The binder covered the exposed edge of a β-strand, along with a neighbouring hydrophobic loop and helix, on a bacterial methylated-DNA--protein-cysteine methyltransferase. This 80-residue minibinder paired its first strand with that edge and laid its second helix alongside.

Target sequence: MTQINNCIVALERFFPEWGIVSIEIADEGIKRISFGKARFSEELNCFGLCGKPVSPRFYKNIARLFFEELESYFNRKLTEFSVPYIEPKLPKFSKKVLNETKKIPYGKFVSYSELAERINSNAVRAVGNALARNPLPILIPCHRVVGKNGIGGFSGGVEIKKRLLRLERS

Starting binder: MREEARERLRRLFEELKRRLRRLADSENALERVAEAVREFMMQSRDLEAIALYYFRDGYLWVEVYFPGYGAFDLRFRPRQ

In silico complex, binder last:
Amino acid sequence: MTQINNCIVALERFFPEWGIVSIEIADEGIKRISFGKARFSEELNCFGLCGKPVSPRFYKNIARLFFEELESYFNRKLTEFSVPYIEPKLPKFSKKVLNETKKIPYGKFVSYSELAERINSNAVRAVGNALARNPLPILIPCHRVVGKNGIGGFSGGVEIKKRLLRLERS
Amino acid sequence: MREEARERLRRLFEELKRRLRRLADSENALERVAEAVREFMMQSRDLEAIALYYFRDGYLWVEVYFPGYGAFDLRFRPRQ
């Protein structure tokens, strides 16, 4: 019997003005999204622990959908993604932070302190740490969380975050 | 001009293959191979390549797909 949960594939595409975008896919959907020179997850490097992929077509279809939707999003033709992703397994606090982040609409932005307030917490630094660990940027729109004295961090770098914010302000 | 693009692609891919074979014997083969493929994709960005990586049966599999031109695949037996 094939072990679906242990099979991960990586796909990458270059987007002009945005750089390399990488995704890691398991059988149920996208598990991780990365920009630029990010390392692949350890699970991808596991020889002999991964069974055969159940369907190469399934992985390619998910990747095609995501890259098509991403291109439309970069061109301001899409505001909501439909591609399947795997809910991250995270500690309770991080899960609360990411769940509230999902609710921030396209083109709207929230401060770190306001996000902390939405989850009934005073731990603004911990909110920032949870957002830094987001495995699914774009799909879980951590770029919509900004600081008062600057835009804050982003796993793909500050320049990509600035560009995402400009994209959505139209 | 499609024949010129196909000849350019063939030349670029042969160069990529030689580079990847040298990198595949390294300790961090996946990351080094991926870096080389990323450079290749940026050099040929007009072809909108998509790269696929995975491990199967003790091999690192690399597929590079070029819409309109087809796909090229390689496999390597990486060292630890």
């Amino acid at each position: 019997m094939t072990q679906i949960n242990n099979c991960i594939v990586a796909l990458e595409r270059f987007f002009p003005e945005w750089g390399i975008v990488s995704i890691e896919i398991a059988d149920e959907g996208i598990k991780r999204i990365s920009f630029g020179k990010a390392r692949f997850s350890e699970e991808l490097n596991c020889f002999g622990l991964c069974g055969k992929p159940v369907s190469p077509r399934f992985y390619k279809n998910i990747a095609r959908l995501f890259f098509e939707e991403l291109e439309s999003y970069f061109n301001r033709k899409l505001t909501e993604f439909s591609v399947p992703y795997i809910e991250p397994k995270l500690p309770k606090f991080s899960k609360k932070v990411l769940n509230e982040t999902k609710k921030i609409p396209y083109g709207k932005f929230v401060s770190y302190s306001e996000l902390a307030e939405r989850i009934n917490s005073n731990a603004v630094r911990a909110v920032g740490n949870a957002l830094a660990r987001n495995p699914l940027p774009i799909l879980i729109p951590c770029h919509r969380v900004v600081g008062k004295n600057g835009i804050g961090g982003f796993s793909g770098g500050v320049e990509i975050k600035k560009r995402l914010l400009r994209l959505e302000r139209s | 001009m499609r024949e010129e693009a196909r000849e350019r692609l063939r030349r670029l891919f042969e160069e990529l293959k030689r580079r990847l074979r040298r990198l595949a014997d390294s300790e961090n083969a996946l990351e080094r191979v991926a870096e080389a493929v990323r450079e290749f994709m940026m050099q040929s960005r007009d072809l909108e390549a998509i790269a696929l990586y995975y491990f199967r049966d003790g091999y690192l599999w690399v597929e590079v797909y070029f819409p309109g031109y087809g796909a090229f695949d390689l496999r390597f037996r990486p060292r630890q």

All structures and all gains or losses in binding were computed, and none was checked by experiment. Each mutant was built on the best design so far, called the template. Residues belong to the binder unless marked as the target's.

## Mutant 1: positions 38, 53, 55

The changes were Arg38 to Glu, Tyr53 to Leu and Phe55 to Ile. Helix residue Arg38 had formed a salt bridge with target Glu12. On the first strand, Tyr53 had hydrogen-bonded to that glutamate, and Phe55 had touched target Leu44, Asn45 and Phe47.

The mutant scored far below the template and could not be placed reliably. Repulsion between Glu38 and target Glu12 may have contributed.

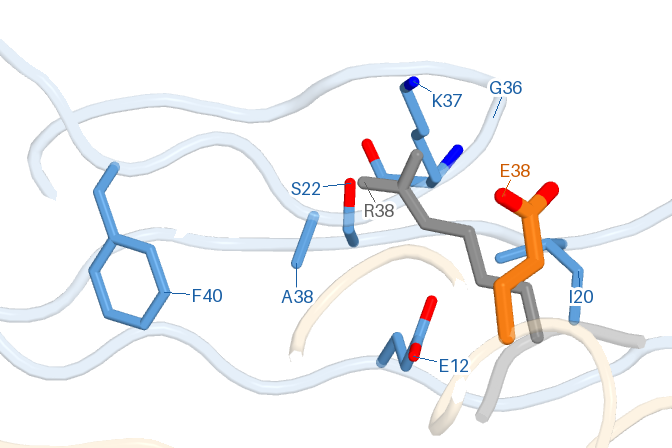
Arg38 to Glu, with the old side chain gray, the new one orange, and target residues, including Glu12 and Ile20, blue. These views use one predicted model apiece and draw its polar contacts as dashes; the text goes by what most predictions agree on, which may be fewer bonds.

## Mutant 2: positions 30, 38, 55

Leu30 to Ile, at a helix position touching target Phe40 and Leu44, accompanied Arg38 to Ala and Phe55 to Tyr.

This combination scored far below the template. Ile30 kept target Phe40, and Tyr55 gained a backbone hydrogen bond to target Cys46. Ala38 reached only target Ile20, making the lost salt bridge a plausible cost.

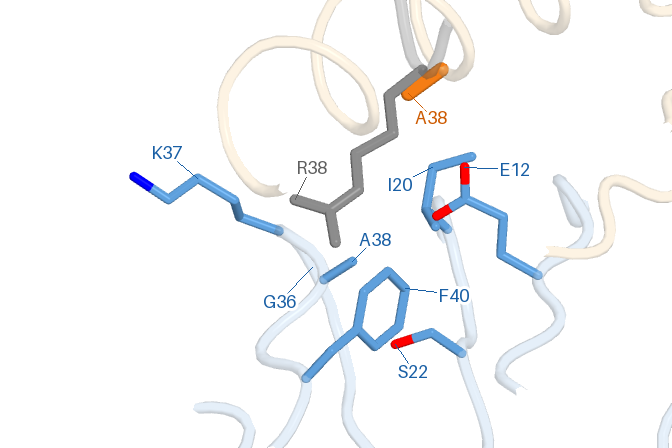
Arg38 to Ala beside target Glu12 and Ile20.

## Mutant 3: positions 31, 38, 42

The helix received Glu31 to Gln, Arg38 to Ile and Met42 to Phe. Glu31 had hydrogen-bonded to the backbone of target Phe40, and Met42 had rested on target Phe14.

Its score fell far below the template's. Gln31 lost the hydrogen bond, Phe42 found no lasting partner, and Ile38 touched target Glu12 without balancing its charge, probably a poor exchange.

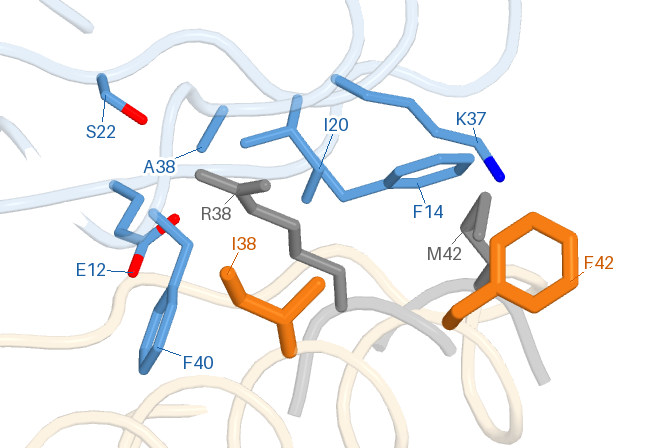
Arg38 to Ile and Met42 to Phe near target Glu12 and Phe14.

## Mutant 4: positions 42, 45, 60

Met42 to Arg and Arg45 to Ser replaced helix residues lying against target Phe14. Leu60 to Phe altered a second-strand position that had no persistent target contact.

The mutant scored above the template and replaced it. Neither Arg42 nor Ser45 held a contact, but Phe60 met target Phe40, and Glu35 gained a salt bridge to target Lys37. The added aromatic packing may have helped, although no change was tested alone.

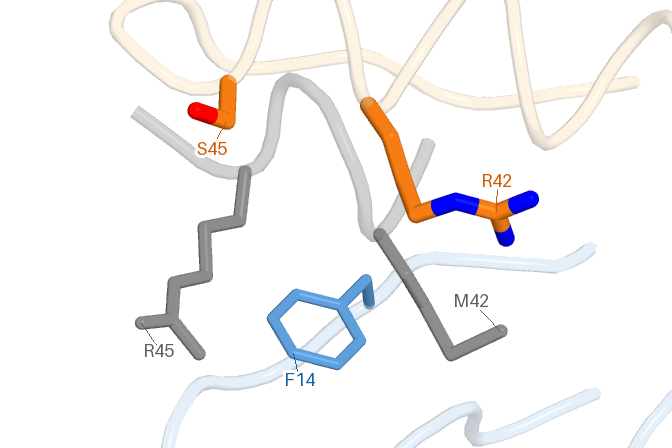
Met42 to Arg and Arg45 to Ser near target Phe14.

## Mutant 5: positions 30, 34, 41

Next came Leu30 to Val, Ala34 to Lys and Met41 to Lys, all in the helix. Leu30 and Ala34 had touched target Phe40, while Met41 had grazed target Glu12.

The result scored far below the template, with no dependable binding geometry. A long, charged lysine may not have fitted where alanine met the ring.

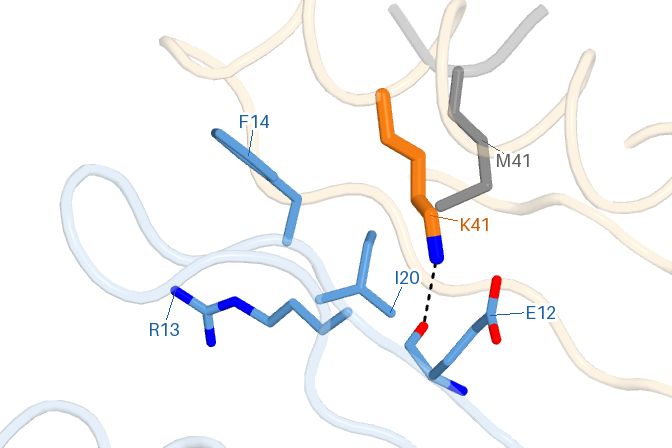
Met41 to Lys near target Glu12, Arg13 and Phe14.

## Mutant 6: positions 48, 55, 56

This mutant combined Glu48 to Gly, Phe55 to Glu and Arg56 to Leu. Loop residue Glu48 had paired with target Arg13, Phe55 had made backbone hydrogen bonds to target Leu44 and Cys46, and Arg56 had touched target Pro53.

It scored below the template. Leu56 kept its partner, Gly48 lost the salt bridge, and Glu55 traded its bonds for contact with target Leu49. A carboxylate probably suited this hydrophobic loop poorly.

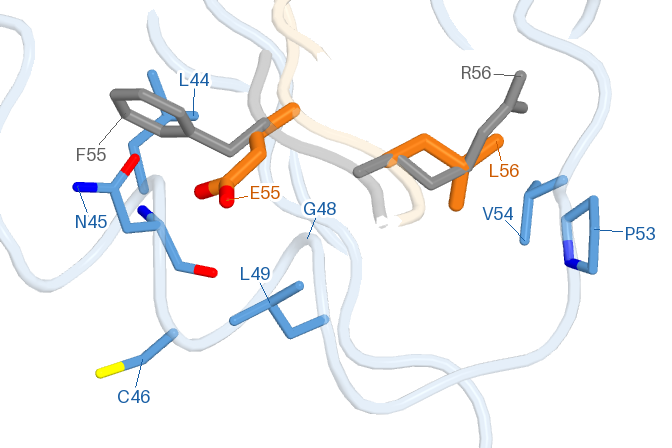
Phe55 to Glu and Arg56 to Leu near target Leu44, Leu49 and Pro53.

## Mutant 7: positions 51, 53

Ala51 to Ile and Tyr53 to Ile altered the strand residues whose backbones bonded to target Glu12 and Ala10, respectively.

The pair scored far below the template and yielded no trustworthy complex. Isoleucine generally favors strands, so crowding at position 51 or loss of tyrosine's side-chain contacts seemed the likelier causes.

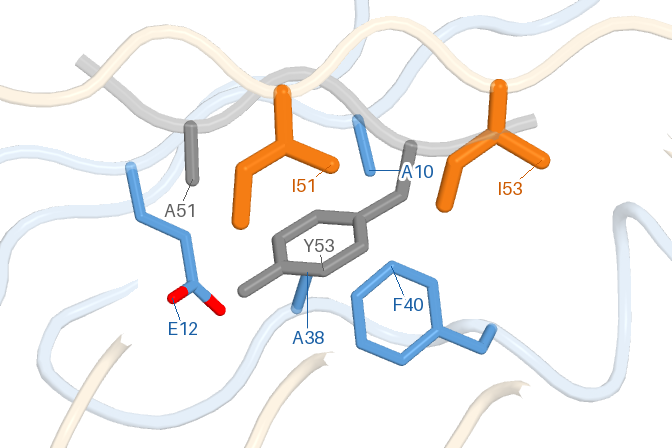
Tyr53 to Ile and Ala51 to Ile beside target Ala10, Glu12 and Phe40.

## Mutant 8: positions 35, 55

Glu35 to Gln changed the helix partner of target Lys37, and Phe55 to Leu changed the side chain against target Leu44.

The score came in below the template's. The salt bridge vanished, Leu55 only brushed the target loop, and Phe60 left target Phe40. Either lost charge pairing or looser packing could have been responsible.

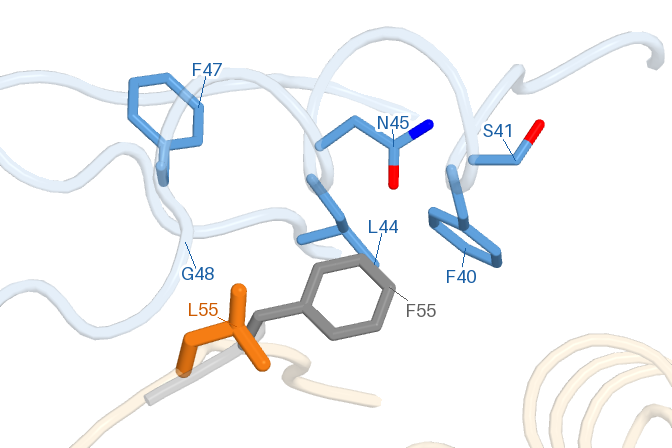
Phe55 to Leu near target Phe40, Leu44 and Phe47.

## Mutant 9: positions 31, 35, 51

The changes were Glu31 to Asn, Glu35 to Tyr and Ala51 to Gly. The old residues had, respectively, grazed target Phe40, paired with target Lys37 and bonded to the backbone of target Glu12.

Together they scored far below the template. The binder shifted, and neither Asn31 nor Tyr35 held the target. Gly51 kept its backbone bond, though its flexibility may have loosened the strand.

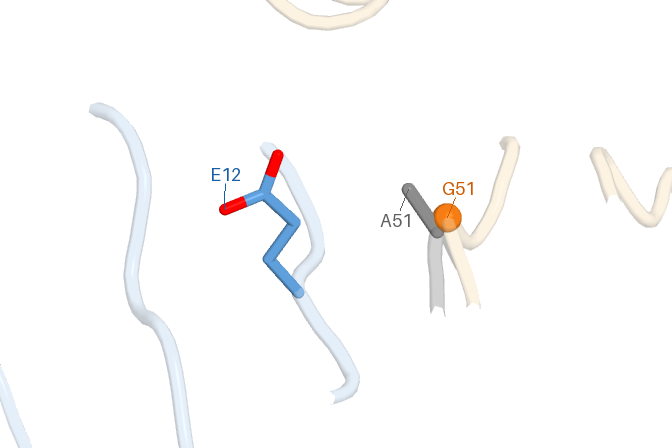
Ala51 to Gly opposite target Glu12.

## Mutant 10: positions 51, 55

Ala51 to Arg, opposite target Glu12, was combined with Phe55 to Val, beside target Leu44.

This mutant scored far below the template, and its placement was uncertain. No contacts were available to explain it, though valine may have been too small to replace the ring.

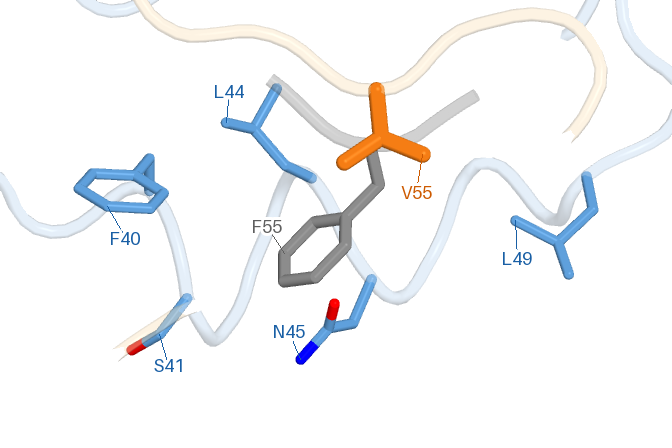
Phe55 to Val near target Phe40 and Leu44.

## Mutant 11: positions 30, 51, 55

Ala51 to Arg returned with Leu30 to Ile and Phe55 to Ile, at the positions touching target Phe40 and Leu44.

Again the score lay far below the template's. Ile30 kept its contact, and Arg51 kept its backbone bond while leaning on target Glu12. Ile55 touched target Phe47 but lost the backbone bonds to the loop, a possible cause.

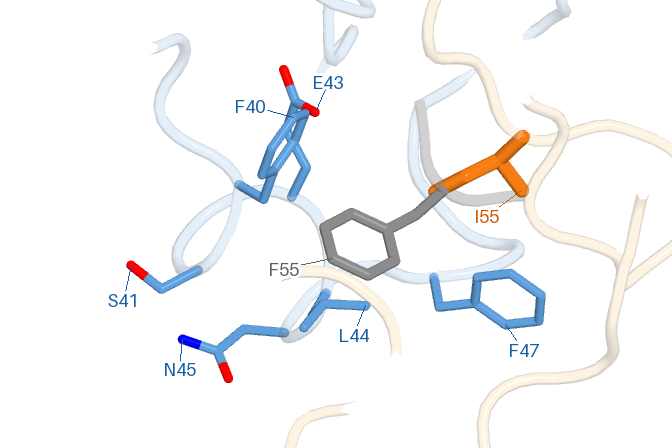
Phe55 to Ile near target Leu44 and Phe47.

## Mutant 12: positions 51, 55, 63

Ala51 to Glu and Phe55 to His, facing target Glu12 and Leu44, came with Glu63 to Phe. On the second strand, Glu63 had formed a salt bridge with target Lys60.

The design scored far below the template, without a convincing docked arrangement. An acid near target Glu12, a more polar ring and the missing charge pair were all possible costs.

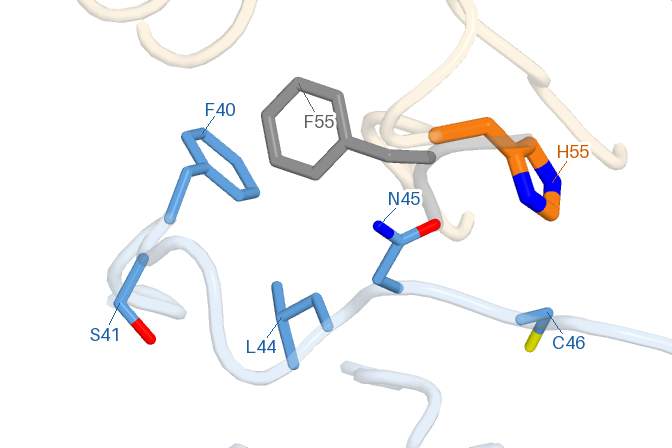
Phe55 to His, overlaid on the template's pose, near target Phe40, Leu44 and Cys46.

## Mutant 13: positions 41, 48

Met41 to Leu replaced a residue that only grazed target Glu12, and Glu48 to Gly replaced the salt-bridge partner of target Arg13.

Scoring above the template, this mutant became the new one. Leu41 settled against target Glu12, Arg38 gained packing with target Glu12 and Ile20, and Arg42 reached target Phe14. Gly48 hardly met target Arg13, so a better-seated helix apparently outweighed the lost bridge. The glycine's presence here also suggested that mutant 6 had suffered from its other changes.

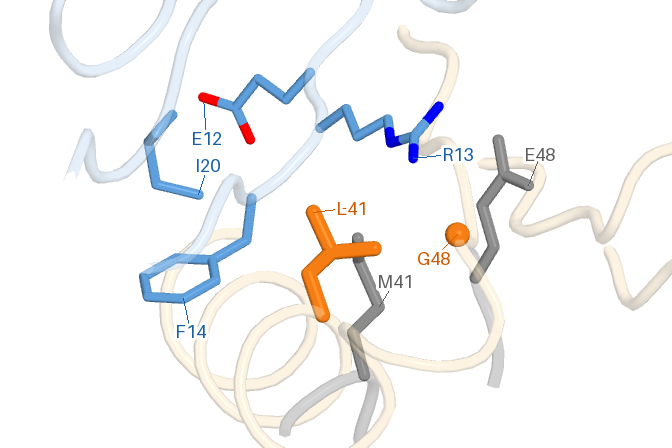
Met41 to Leu and Glu48 to Gly near target Glu12, Arg13 and Phe14.

## Mutant 14: positions 42, 65

Arg42 to Met changed a contact with target Phe14, and Tyr65 to Asn changed a second-strand contact with target Lys60.

These changes scored below the template. Met42 still touched target Phe14, whereas the shorter Asn65 lost its partner. That gap may have mattered, as may the accompanying loss of Glu35's salt bridge.

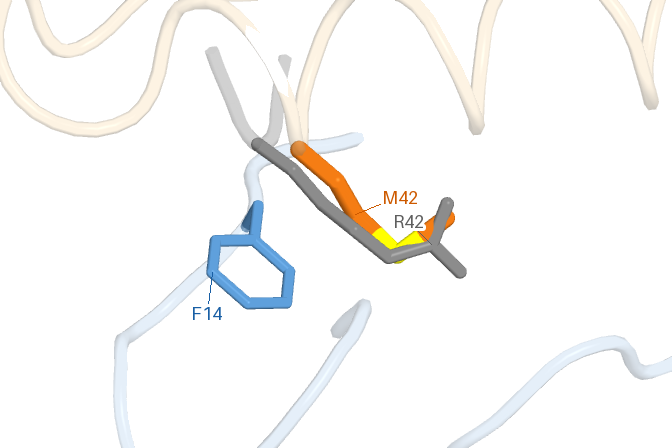
Arg42 to Met beside target Phe14.

## Mutant 15: positions 50, 60, 63

The strands received Ile50 to Tyr, Phe60 to Trp and Glu63 to Trp. Ile50 had contacted target Leu11, Arg13 and Phe67, while the other two had met target Phe40 and Lys60, respectively.

The score dropped far below the template's. Tyr50 added target Ala63, but neither tryptophan kept the old contacts, and Tyr53 lost its backbone bond to target Ala10. The extra bulk probably disturbed strand pairing.

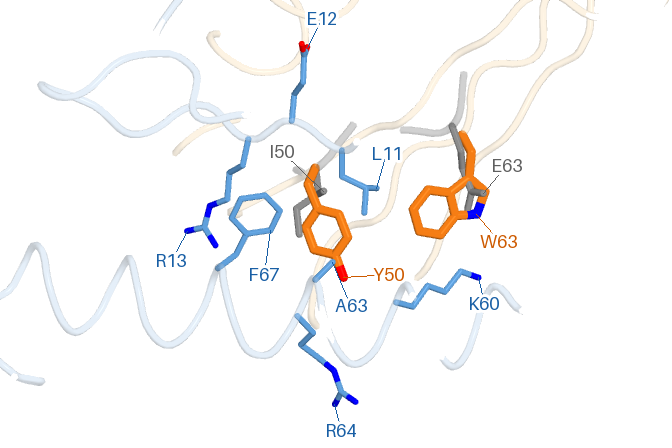
Ile50 to Tyr and Glu63 to Trp near target Leu11, Lys60 and Phe67.

## Mutant 16: positions 38, 45, 50

Arg38 to Gln, Ser45 to His and Ile50 to Glu were made together. Arg38 had paired with target Glu12 while lying near the like-charged target Lys37. Ser45 had touched target Phe14 and Pro16, and Ile50 had covered target Leu11 and Phe67.

The mutant scored below the template. Gln38 hydrogen-bonded to target Glu12, His45 only skimmed target Phe14, and Glu50 formed a salt bridge with target Arg13. The new polar bonds apparently did not repay the lost charge pair and hydrophobic packing.

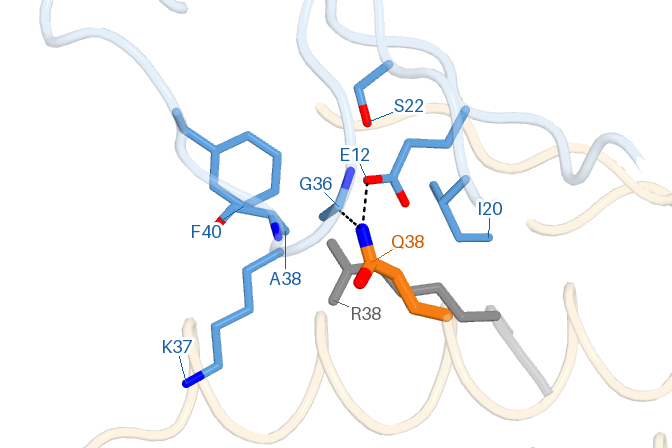
Arg38 to Gln near target Glu12, Gly36 and Lys37.

## The resulting design

The best design was mutant 13, which carried Met41 to Leu, Met42 to Arg, Arg45 to Ser, Glu48 to Gly and Leu60 to Phe.

Final sequence: MREEARERLRRLFEELKRRLRRLADSENALERVAEAVREFLRQSSDLGAIALYYFRDGYFWVEVYFPGYGAFDLRFRPRQ

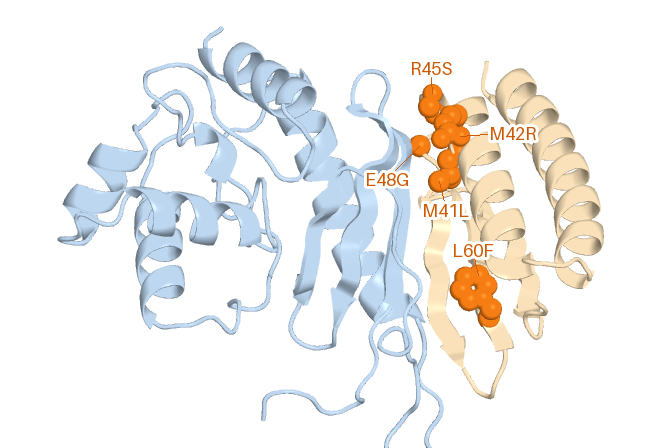
The final complex, with the target pale blue, the binder pale orange and the changed side chains as orange spheres.

Because changes always came in groups, preferences at single positions remained inferences. The predictions favored a strand paired with target Ala10 and Glu12, bearing hydrophobic Ile50, small Ala51 and aromatic Tyr53. Around target Phe40 they favored nonpolar Leu30, Ala34, Phe55 and Phe60. Along the helix, they favored positive Arg38 and nonpolar Leu41 against target Glu12, with Arg42 and small Ser45 by target Phe14. Acidic Glu35 and Glu63 complemented target Lys37 and Lys60, and the ring of Tyr65 also covered the latter.

The predictions disfavored every mutant that replaced Arg38, Ala51, Tyr53 or Phe55, as well as those that put charges at positions 34 or 50, or crowded the strands with larger rings at positions 50, 60 and 63 together.